The target is the flagellar protein FliT from a Verrucomicrobiota bacterium.

Target sequence: MSAKQNLLNAYESWEQLTQREGAAITRSDWVGVSECQKNKQELQRQIINLTDAARAESVEAGVETKRFDTDLRQIVNRLIALENSNSELISERRQTAELQRAELDQTSRNLRRMQKSYVQPATAVWQSYS

Starting binder: KKKKKKKKKKKVIKMIQKILKILFKKMMKIMKKIKKAIKKKKHGGKNKEEVAEEIYNKILLMLLFFLVTPKEVQRLIIEADQ

In silico complex, binder last:
Amino acid sequence: MSAKQNLLNAYESWEQLTQREGAAITRSDWVGVSECQKNKQELQRQIINLTDAARAESVEAGVETKRFDTDLRQIVNRLIALENSNSELISERRQTAELQRAELDQTSRNLRRMQKSYVQPATAVWQSYS
Amino acid sequence: KKKKKKKKKKKVIKMIQKILKILFKKMMKIMKKIKKAIKKKKHGGKNKEEVAEEIYNKILLMLLFFLVTPKEVQRLIIEADQ
Repeated sequence: MSAKQNLLNAYESWEQLTQREGAAITRSDWVGVSECQKNKQELQRQIINLTDAARAESVEAGVETKRFDTDLRQIVNRLIALENSNSELISERRQTAELQRAELDQTSRNLRRMQKSYVQPATAVWQSYS
Repeated sequence: KKKKKKKKKKKVIKMIQKILKILFKKMMKIMKKIKKAIKKKKHGGKNKEEVAEEIYNKILLMLLFFLVTPKEVQRLIIEADQ
């Protein structure tokens, strides 16, 4: 299999991992996110090596390098857009987690205040909370 | 419990700093290659456009790889807060 085809396959794998990563972010599967990120680190090394090899193949074969560069640019631009979309998703998840922690802290404080002020039988208070 | 969580956060911050240093070193190497290619384009022959296209594609690839790091950092922050 040519270096160009191996490079295209590596980019396809990157796209699939990035889509999988986005889905994992949405469902808060941080182990799944970590696995996708780890697998992309290995692909990063492969893509660097394959890019050099694929370009050398094209030069040796006399293939027009302009078409080769244009095709690769389109792929990388598409992958950058996917990465930016995932950046927005994970920022939303971090912001949501911060808000939930603030709400839990406020609820804990309110419960402590109520426990301190409690002077009535629990049955009446319980029914008003339920 | 508090000391363990603070120690874990300190480890995560140090790991993030290490990752950022590696990325900056890689970016500086690519910037040097870009500077050399620009110099060649200014004095080179009919392949100036091919060199410029190759450089542009390398910059885009560097950007793609760099975009992964902020998400790794945000994941680590989220995991540390849980």

All structures and binding effects here are computed, and only experiments could confirm them.

## Design 1

The predicted change in binding for p.Leu67Ile/p.Lys71Ala/p.Gln74Asp is a large decrease. In the starting binder, our first reference, Lys71 forms a salt bridge with target Glu83 and a hydrogen bond with target Ser87. Alanine can make neither, but the variant has no reliable pose, so the cause stays open.

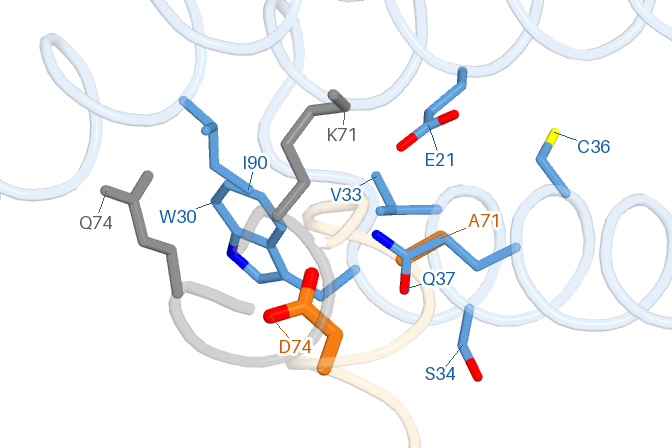
Mutations p.Lys71Ala/p.Gln74Asp overlaid on the reference pose near target Trp30, Gln37 and Ile90, with old side chains gray, new ones orange and target residues blue. Each close-up shows one of several predicted models, with close polar atoms joined by dashes; a bond that most other predictions lack is treated as absent in the text.

## Design 2

The complex with the binder bearing p.Lys26Asn/p.Glu54Gln/p.Phe65Ile is predicted to be tighter. On the binder's first helix, Lys26 has no steady partner, whereas Asn26 hydrogen-bonds to target Gln44 and rests against target Ile48. On the second, Gln54 still touches target Arg55 without the salt bridge, and the smaller Ile65 keeps target Gln44 and Ile48 while leaving Trp14 and Ile47. Drawing in the first helix may explain the gain. All three mutations enter the new reference.

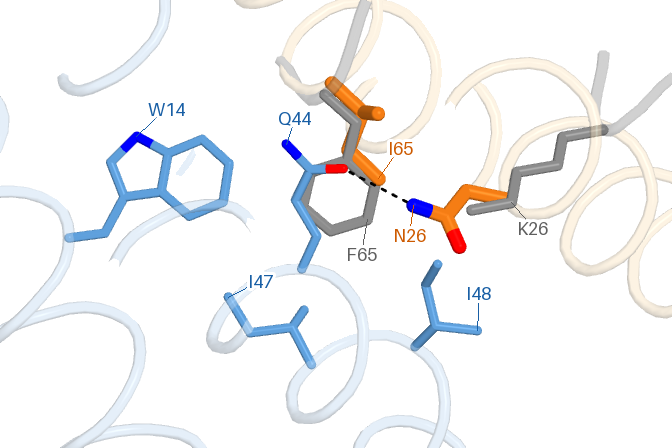
Mutations p.Phe65Ile/p.Lys26Asn with target Trp14, Gln44, Ile47 and Ile48.

## Design 3

Binding under p.Leu61Gly/p.Glu72Gln/p.Gln82Asn is predicted to be severely impaired. In the reference, Leu61 contacts target Ile47 and Glu72 hydrogen-bonds to target Gln41. No dependable pose emerges, but glycine plausibly both removes packing and loosens the helix.

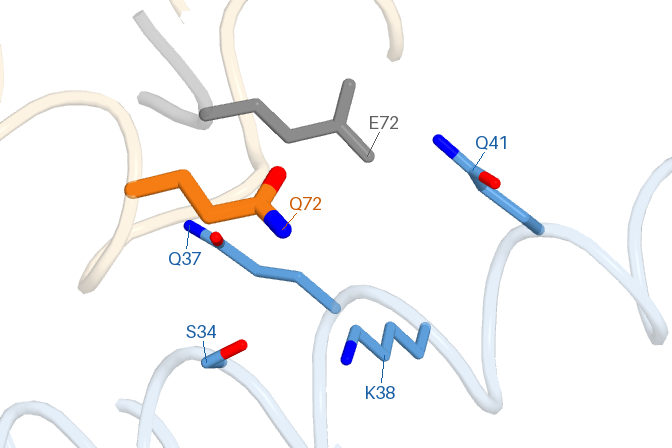
Mutation p.Glu72Gln overlaid on the reference pose near target Gln37 and Gln41.

## Design 4

For p.Glu50Gln/p.Val68Arg/p.Ile78Tyr, computed binding drops sharply. Binder Val68 rests on target Trp14; arginine keeps that contact and adds hydrogen bonds to target Gln37 and Gln44. However, it brings positive charge beside target Lys40, and binder Asn26 loses its hydrogen bond, costs that may outweigh the additions.

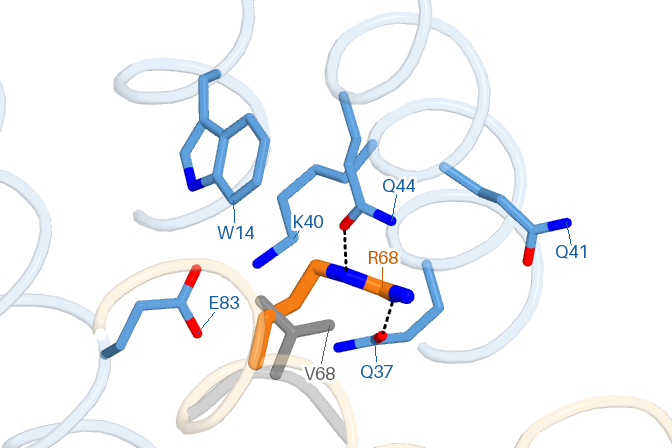
Mutation p.Val68Arg among target Trp14, Gln37, Lys40 and Gln44.

## Design 5

The complex bearing p.Leu61Pro/p.Leu64Tyr/p.Arg75Ala is expected to be much looser, and its geometry is uncertain. Reference Leu64 sits among target Trp14, Val76, Leu79 and Ile80. Tyrosine may crowd this hydrophobic patch, while proline tends to break helices.

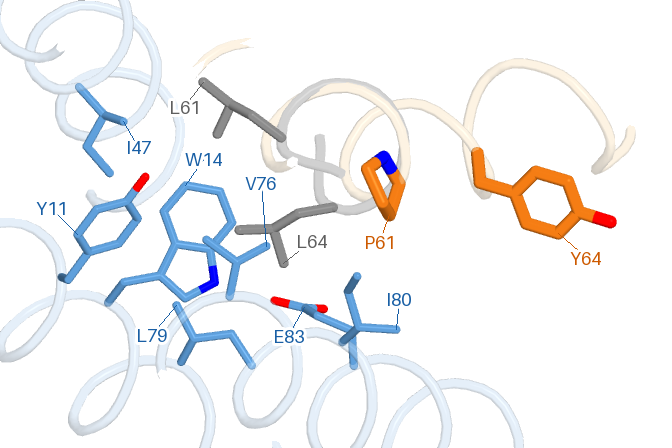
Mutations p.Leu64Tyr/p.Leu61Pro overlaid on the reference pose near target Trp14, Ile47 and Ile80.

## Design 6

Modelled binding under p.Leu61Asn/p.Glu72Asp/p.Gln74Ile is greatly impaired. No trustworthy pose results. Asparagine would put a polar amide against target Ile47, and the shorter aspartate might fail to reach target Gln41.

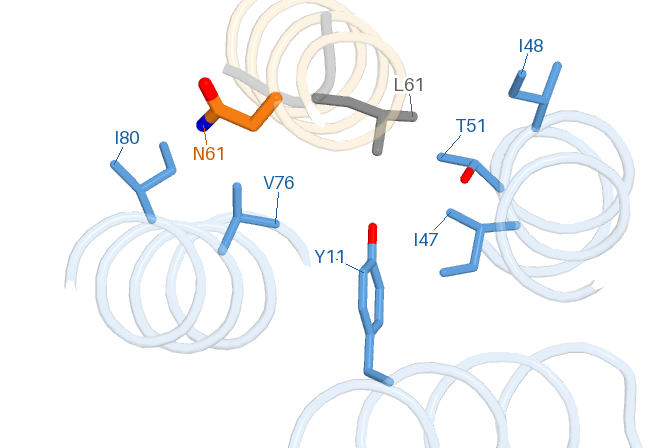
Mutation p.Leu61Asn overlaid on the reference pose near target Tyr11 and Ile47.

## Design 7

The predicted effect of p.Glu50Arg/p.Leu60Ile/p.Ile77Met is a large loss of binding. Reference Glu50 hydrogen-bonds to target Thr65, while Leu60 and Ile77 lie against target Arg73 and Arg94, respectively. Charge reversal or altered shape could matter, but the variant cannot be placed reliably.

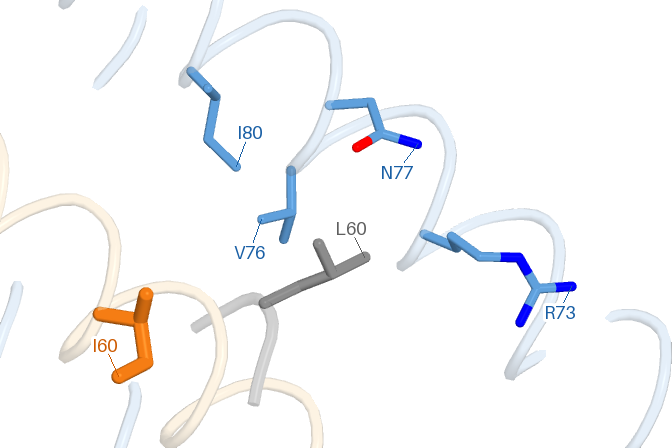
Mutation p.Leu60Ile overlaid on the reference pose near target Arg73 and Val76.

## Design 8

With p.Leu64Phe/p.Glu79Gln/p.Asp81Leu, the complex is predicted to be far looser. Its structure is unresolved. Phenylalanine may be too bulky for the patch beside target Trp14, and leucine cannot keep the salt bridge from binder Asp81 to target Arg101, though neither effect is isolated.

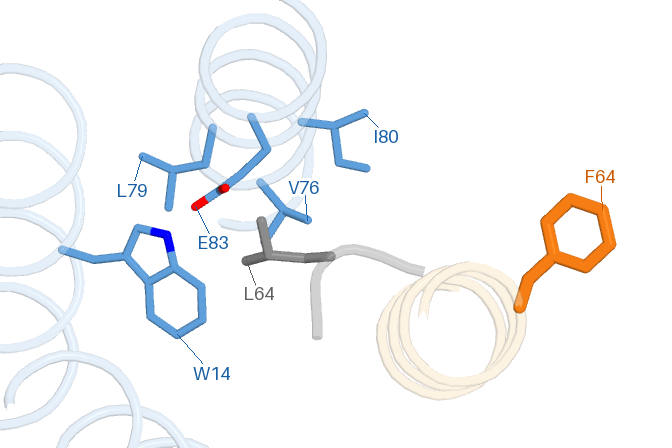
Mutation p.Leu64Phe overlaid on the reference pose near target Trp14, Leu79 and Ile80.

## Design 9

Binding under p.Lys5Arg/p.Asn57Ala/p.Lys71Asp is computed to be badly impaired, with no settled pose. Alanine removes the group with which binder Asn57 hydrogen-bonds to the backbone of target Asp69. Aspartate at 71 would probably repel target Glu83, which lysine attracts.

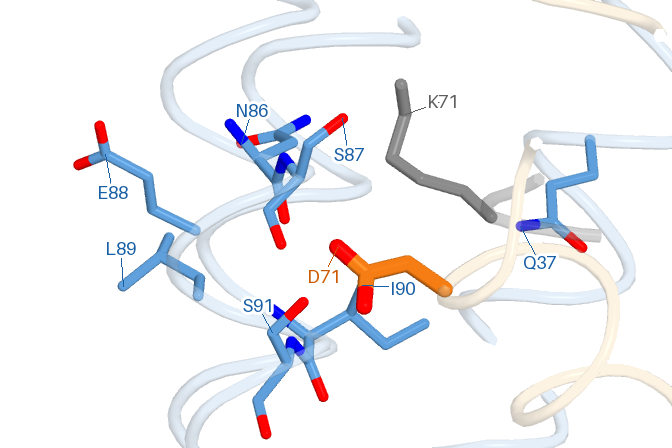
Mutation p.Lys71Asp overlaid on the reference pose near target Asn86, Ser87 and Ile90.

## Design 10

For p.Ile30Val/p.Leu64Met/p.Lys71Ala, predicted binding falls steeply. The new contacts are uncertain. Two mutations are conservative, although reference Ile30 touches target Ile48 and Leu64 fills the hydrophobic patch. Losing the polar network of binder Lys71 is again a reasonable suspect.

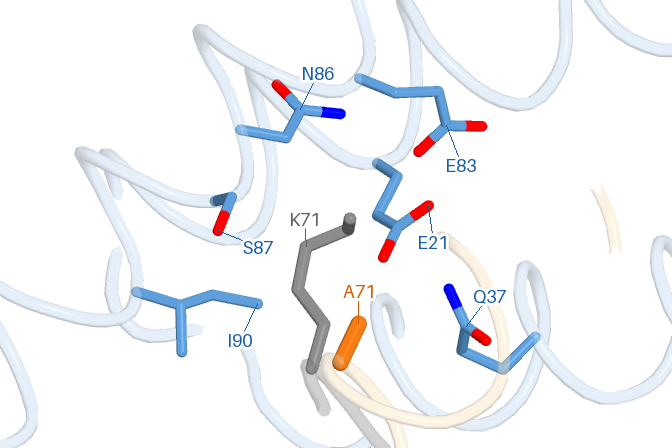
Mutation p.Lys71Ala with target Gln37, Glu83 and Ser87.

## Design 11

The complex bearing p.Lys5Arg/p.Glu72Ser/p.Glu79Ala is modelled as much looser. Binder position 72 switches its hydrogen bond from target Gln41 to Gln37, and Ala79 gives up glutamate's contact with target Trp30. Binder Lys71 also loses its bond to target Ser87. Short side chains seem to cover this surface poorly.

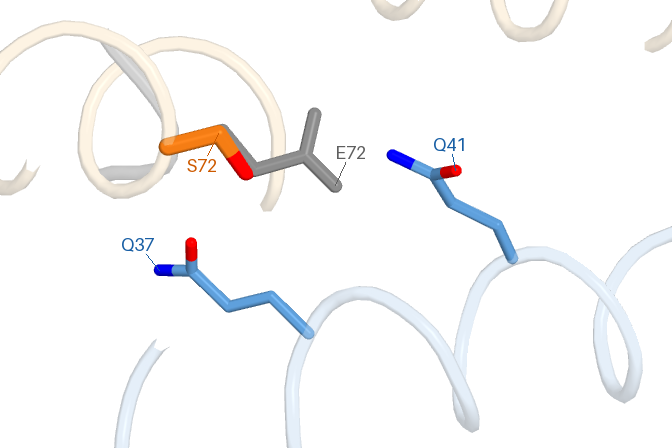
Mutation p.Glu72Ser with target Gln37 and Gln41.

## Design 12

Predicted binding under p.Glu53Arg/p.Leu60Lys/p.Leu61Phe is severely impaired. Target Arg73 pairs with reference Glu53 and lies against reference Leu60. Placing two positive charges there probably causes repulsion, though there is no reliable pose to check.

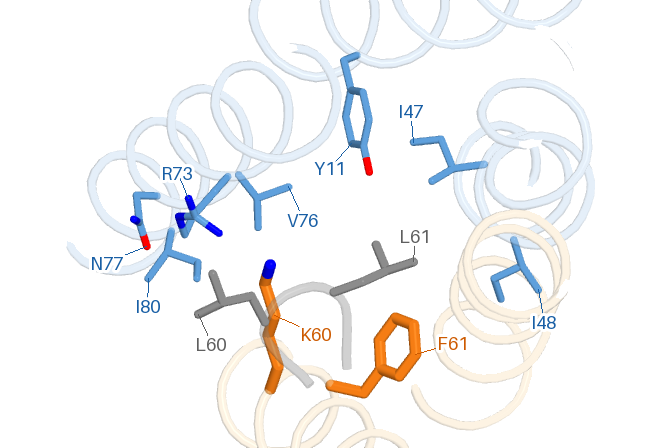
Mutations p.Leu61Phe/p.Leu60Lys overlaid on the reference pose near target Ile47 and Arg73.

## Design 13

The computed change in binding for p.Arg75Leu/p.Ile77Tyr/p.Glu79Asn is a large decrease. Reference Arg75 contacts target Val33 and Ser34 and hydrogen-bonds to target Gln37. Binder Leu75 instead meets target Arg94, position 77 moves from target Arg94 to Trp30, and binder Asn79 has no steady partner. This exchange suggests that the helix end sits differently.

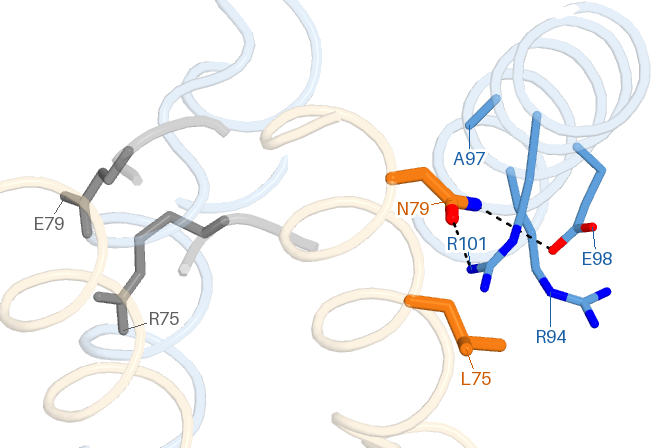
Mutations p.Arg75Leu/p.Glu79Asn near target Arg94 and Arg101, with the reference binder overlaid on the new pose.

## Design 14

With p.Leu63Tyr/p.Val68Ile/p.Ile77Asp, the complex is expected to be far looser. The three positions keep their respective target partners, Ile80, Trp14 and Arg94, so local contacts do not explain the drop. Binder Asn26 does lose target Gln44 and Ile48, perhaps through an indirect shift.

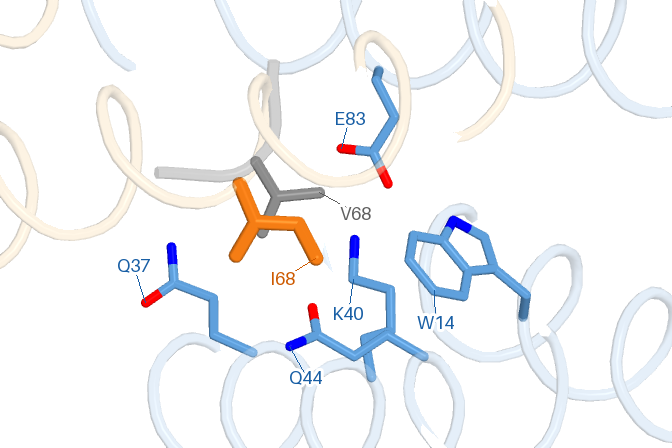
Mutation p.Val68Ile with target Trp14, Lys40 and Gln44.

## Design 15

Binding under p.Ile22Leu/p.Leu60Ala/p.Glu72Tyr is predicted to be strongly impaired. Binder Ala60 loses leucine's contact with target Arg73, and Tyr72 only grazes target Gln37 and Gln41, without glutamate's hydrogen bond. Both losses may contribute.

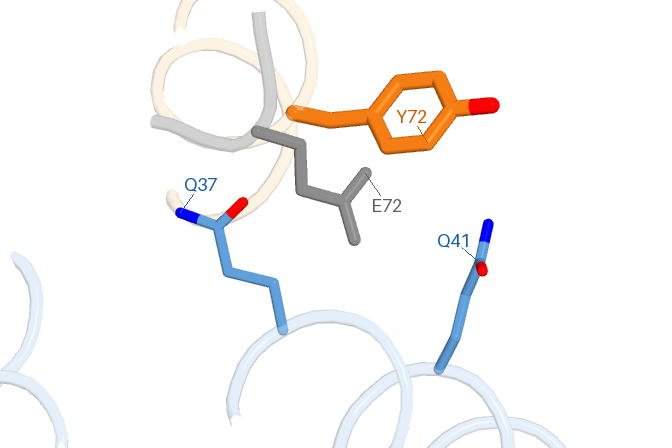
Mutation p.Glu72Tyr with target Gln37 and Gln41.

## Design 16

For p.Ile30Thr/p.Glu50Asp/p.Leu61Val, predicted binding decreases, though less than in the earlier losses. Binder Thr30 lets go of target Ile48, and Val61 only brushes target Ile47. Binder Asp50 trades the bond to target Thr65 for a salt bridge with target Arg55, but approaches the like charge of target Asp69. Thinner hydrophobic packing may be the cost.

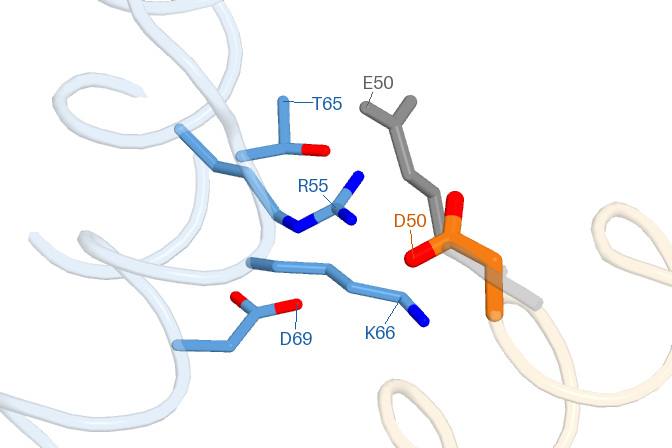
Mutation p.Glu50Asp with target Arg55, Thr65 and Asp69.

## Design 17

The complex bearing p.Glu50Met/p.Val68Ala/p.Ile77Tyr is predicted to be much looser, with no clear arrangement. Methionine is unlikely to replace glutamate's hydrogen bond to target Thr65, and alanine would cover less of target Trp14 than valine does.

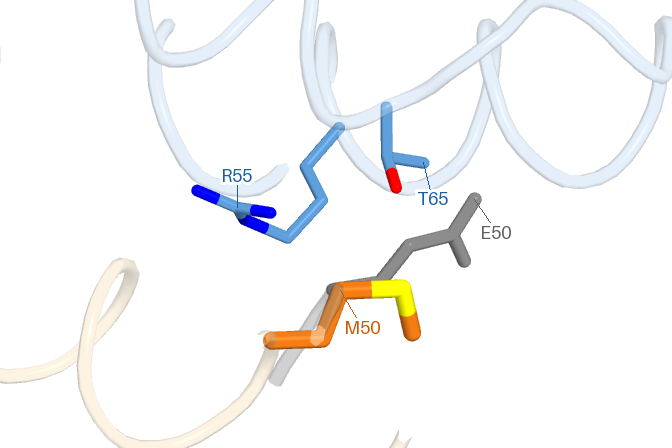
Mutation p.Glu50Met with target Arg55 and Thr65.

## Design 18

Computed binding under p.Ile22Lys/p.Leu61Met/p.Leu64Tyr is heavily impaired. The pose is again uncertain. Tyrosine at 64 now appears without the proline of design 5, which supports, without proving, a poor fit in the patch around target Trp14 and Ile80.

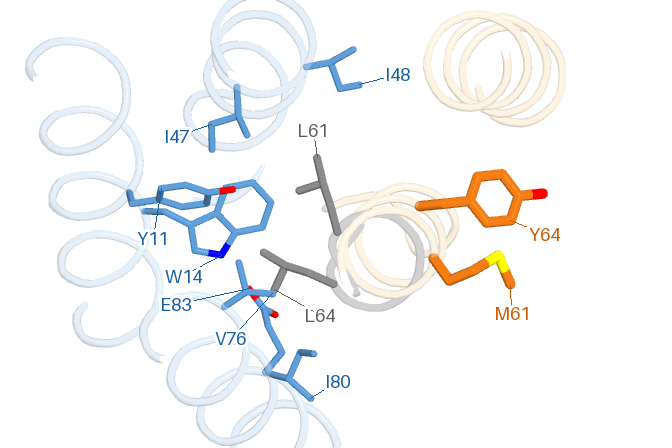
Mutations p.Leu64Tyr/p.Leu61Met overlaid on the reference pose near target Trp14, Ile47 and Ile80.

## Design 19

The predicted change in binding for p.Glu53Asp/p.Gln74Asp/p.Asp81Leu is an increase. Binder position 53 moves its salt bridge from target Arg73 to Lys66, despite nearby target Asp69. Binder Asp74 keeps glutamine's packing and adds a salt bridge to target Arg94. Binder Leu81 exchanges the salt bridge with target Arg101 for a backbone hydrogen bond and packing against target Ala97, Glu98 and Arg101.

This design becomes the reference. Two of its mutations also occur in designs 1 and 8, so a poor combination does not condemn each member.

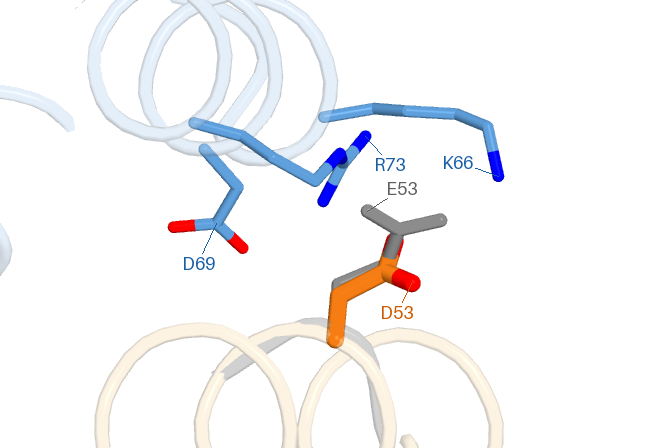
Mutation p.Glu53Asp with target Lys66, Asp69 and Arg73.

## What the predictions favor

Design 19, which also carries the mutations of design 2, is the best overall and is predicted to bind far better than the starting binder.

Final binder: KKKKKKKKKKKVIKMIQKILKILFKNMMKIMKKIKKAIKKKKHGGKNKEEVADQIYNKILLMLLIFLVTPKEVDRLIIEALQ

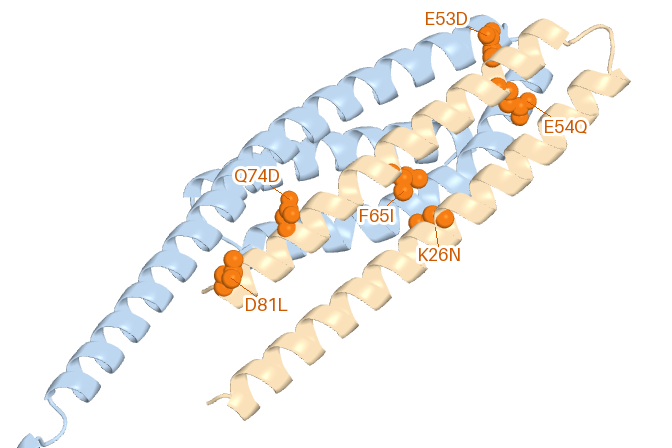
The whole final complex, with the target pale blue, the binder pale orange and side chains that differ from the start as orange spheres.

Because mutations always come in threes, preferences at single positions are inferences. The predictions favor an aliphatic core on the binder's second helix: Leu60, Leu61, Leu64, Ile65 and Val68, facing target Trp14, Ile47, Ile48, Val76 and Ile80. The first helix supports it with Asn26 at target Gln44 and Ile30 at target Ile48.

Around this core, they favor long polar side chains, with Lys71, Glu72 and Arg75 reaching target Glu83, Gln41 and Gln37, respectively. Acids at binder positions 50, 53 and 74 suit target Arg55, Lys66 and Arg94. At the helix end, binder Ile78 and Glu79 cover target Trp30, and binder Leu81 lies along target Arg101.

They disfavor combinations that replace binder Leu61, put an aromatic ring at 64, remove the positive charge at 71, shorten Glu72, or bring positive charges beside target Arg73.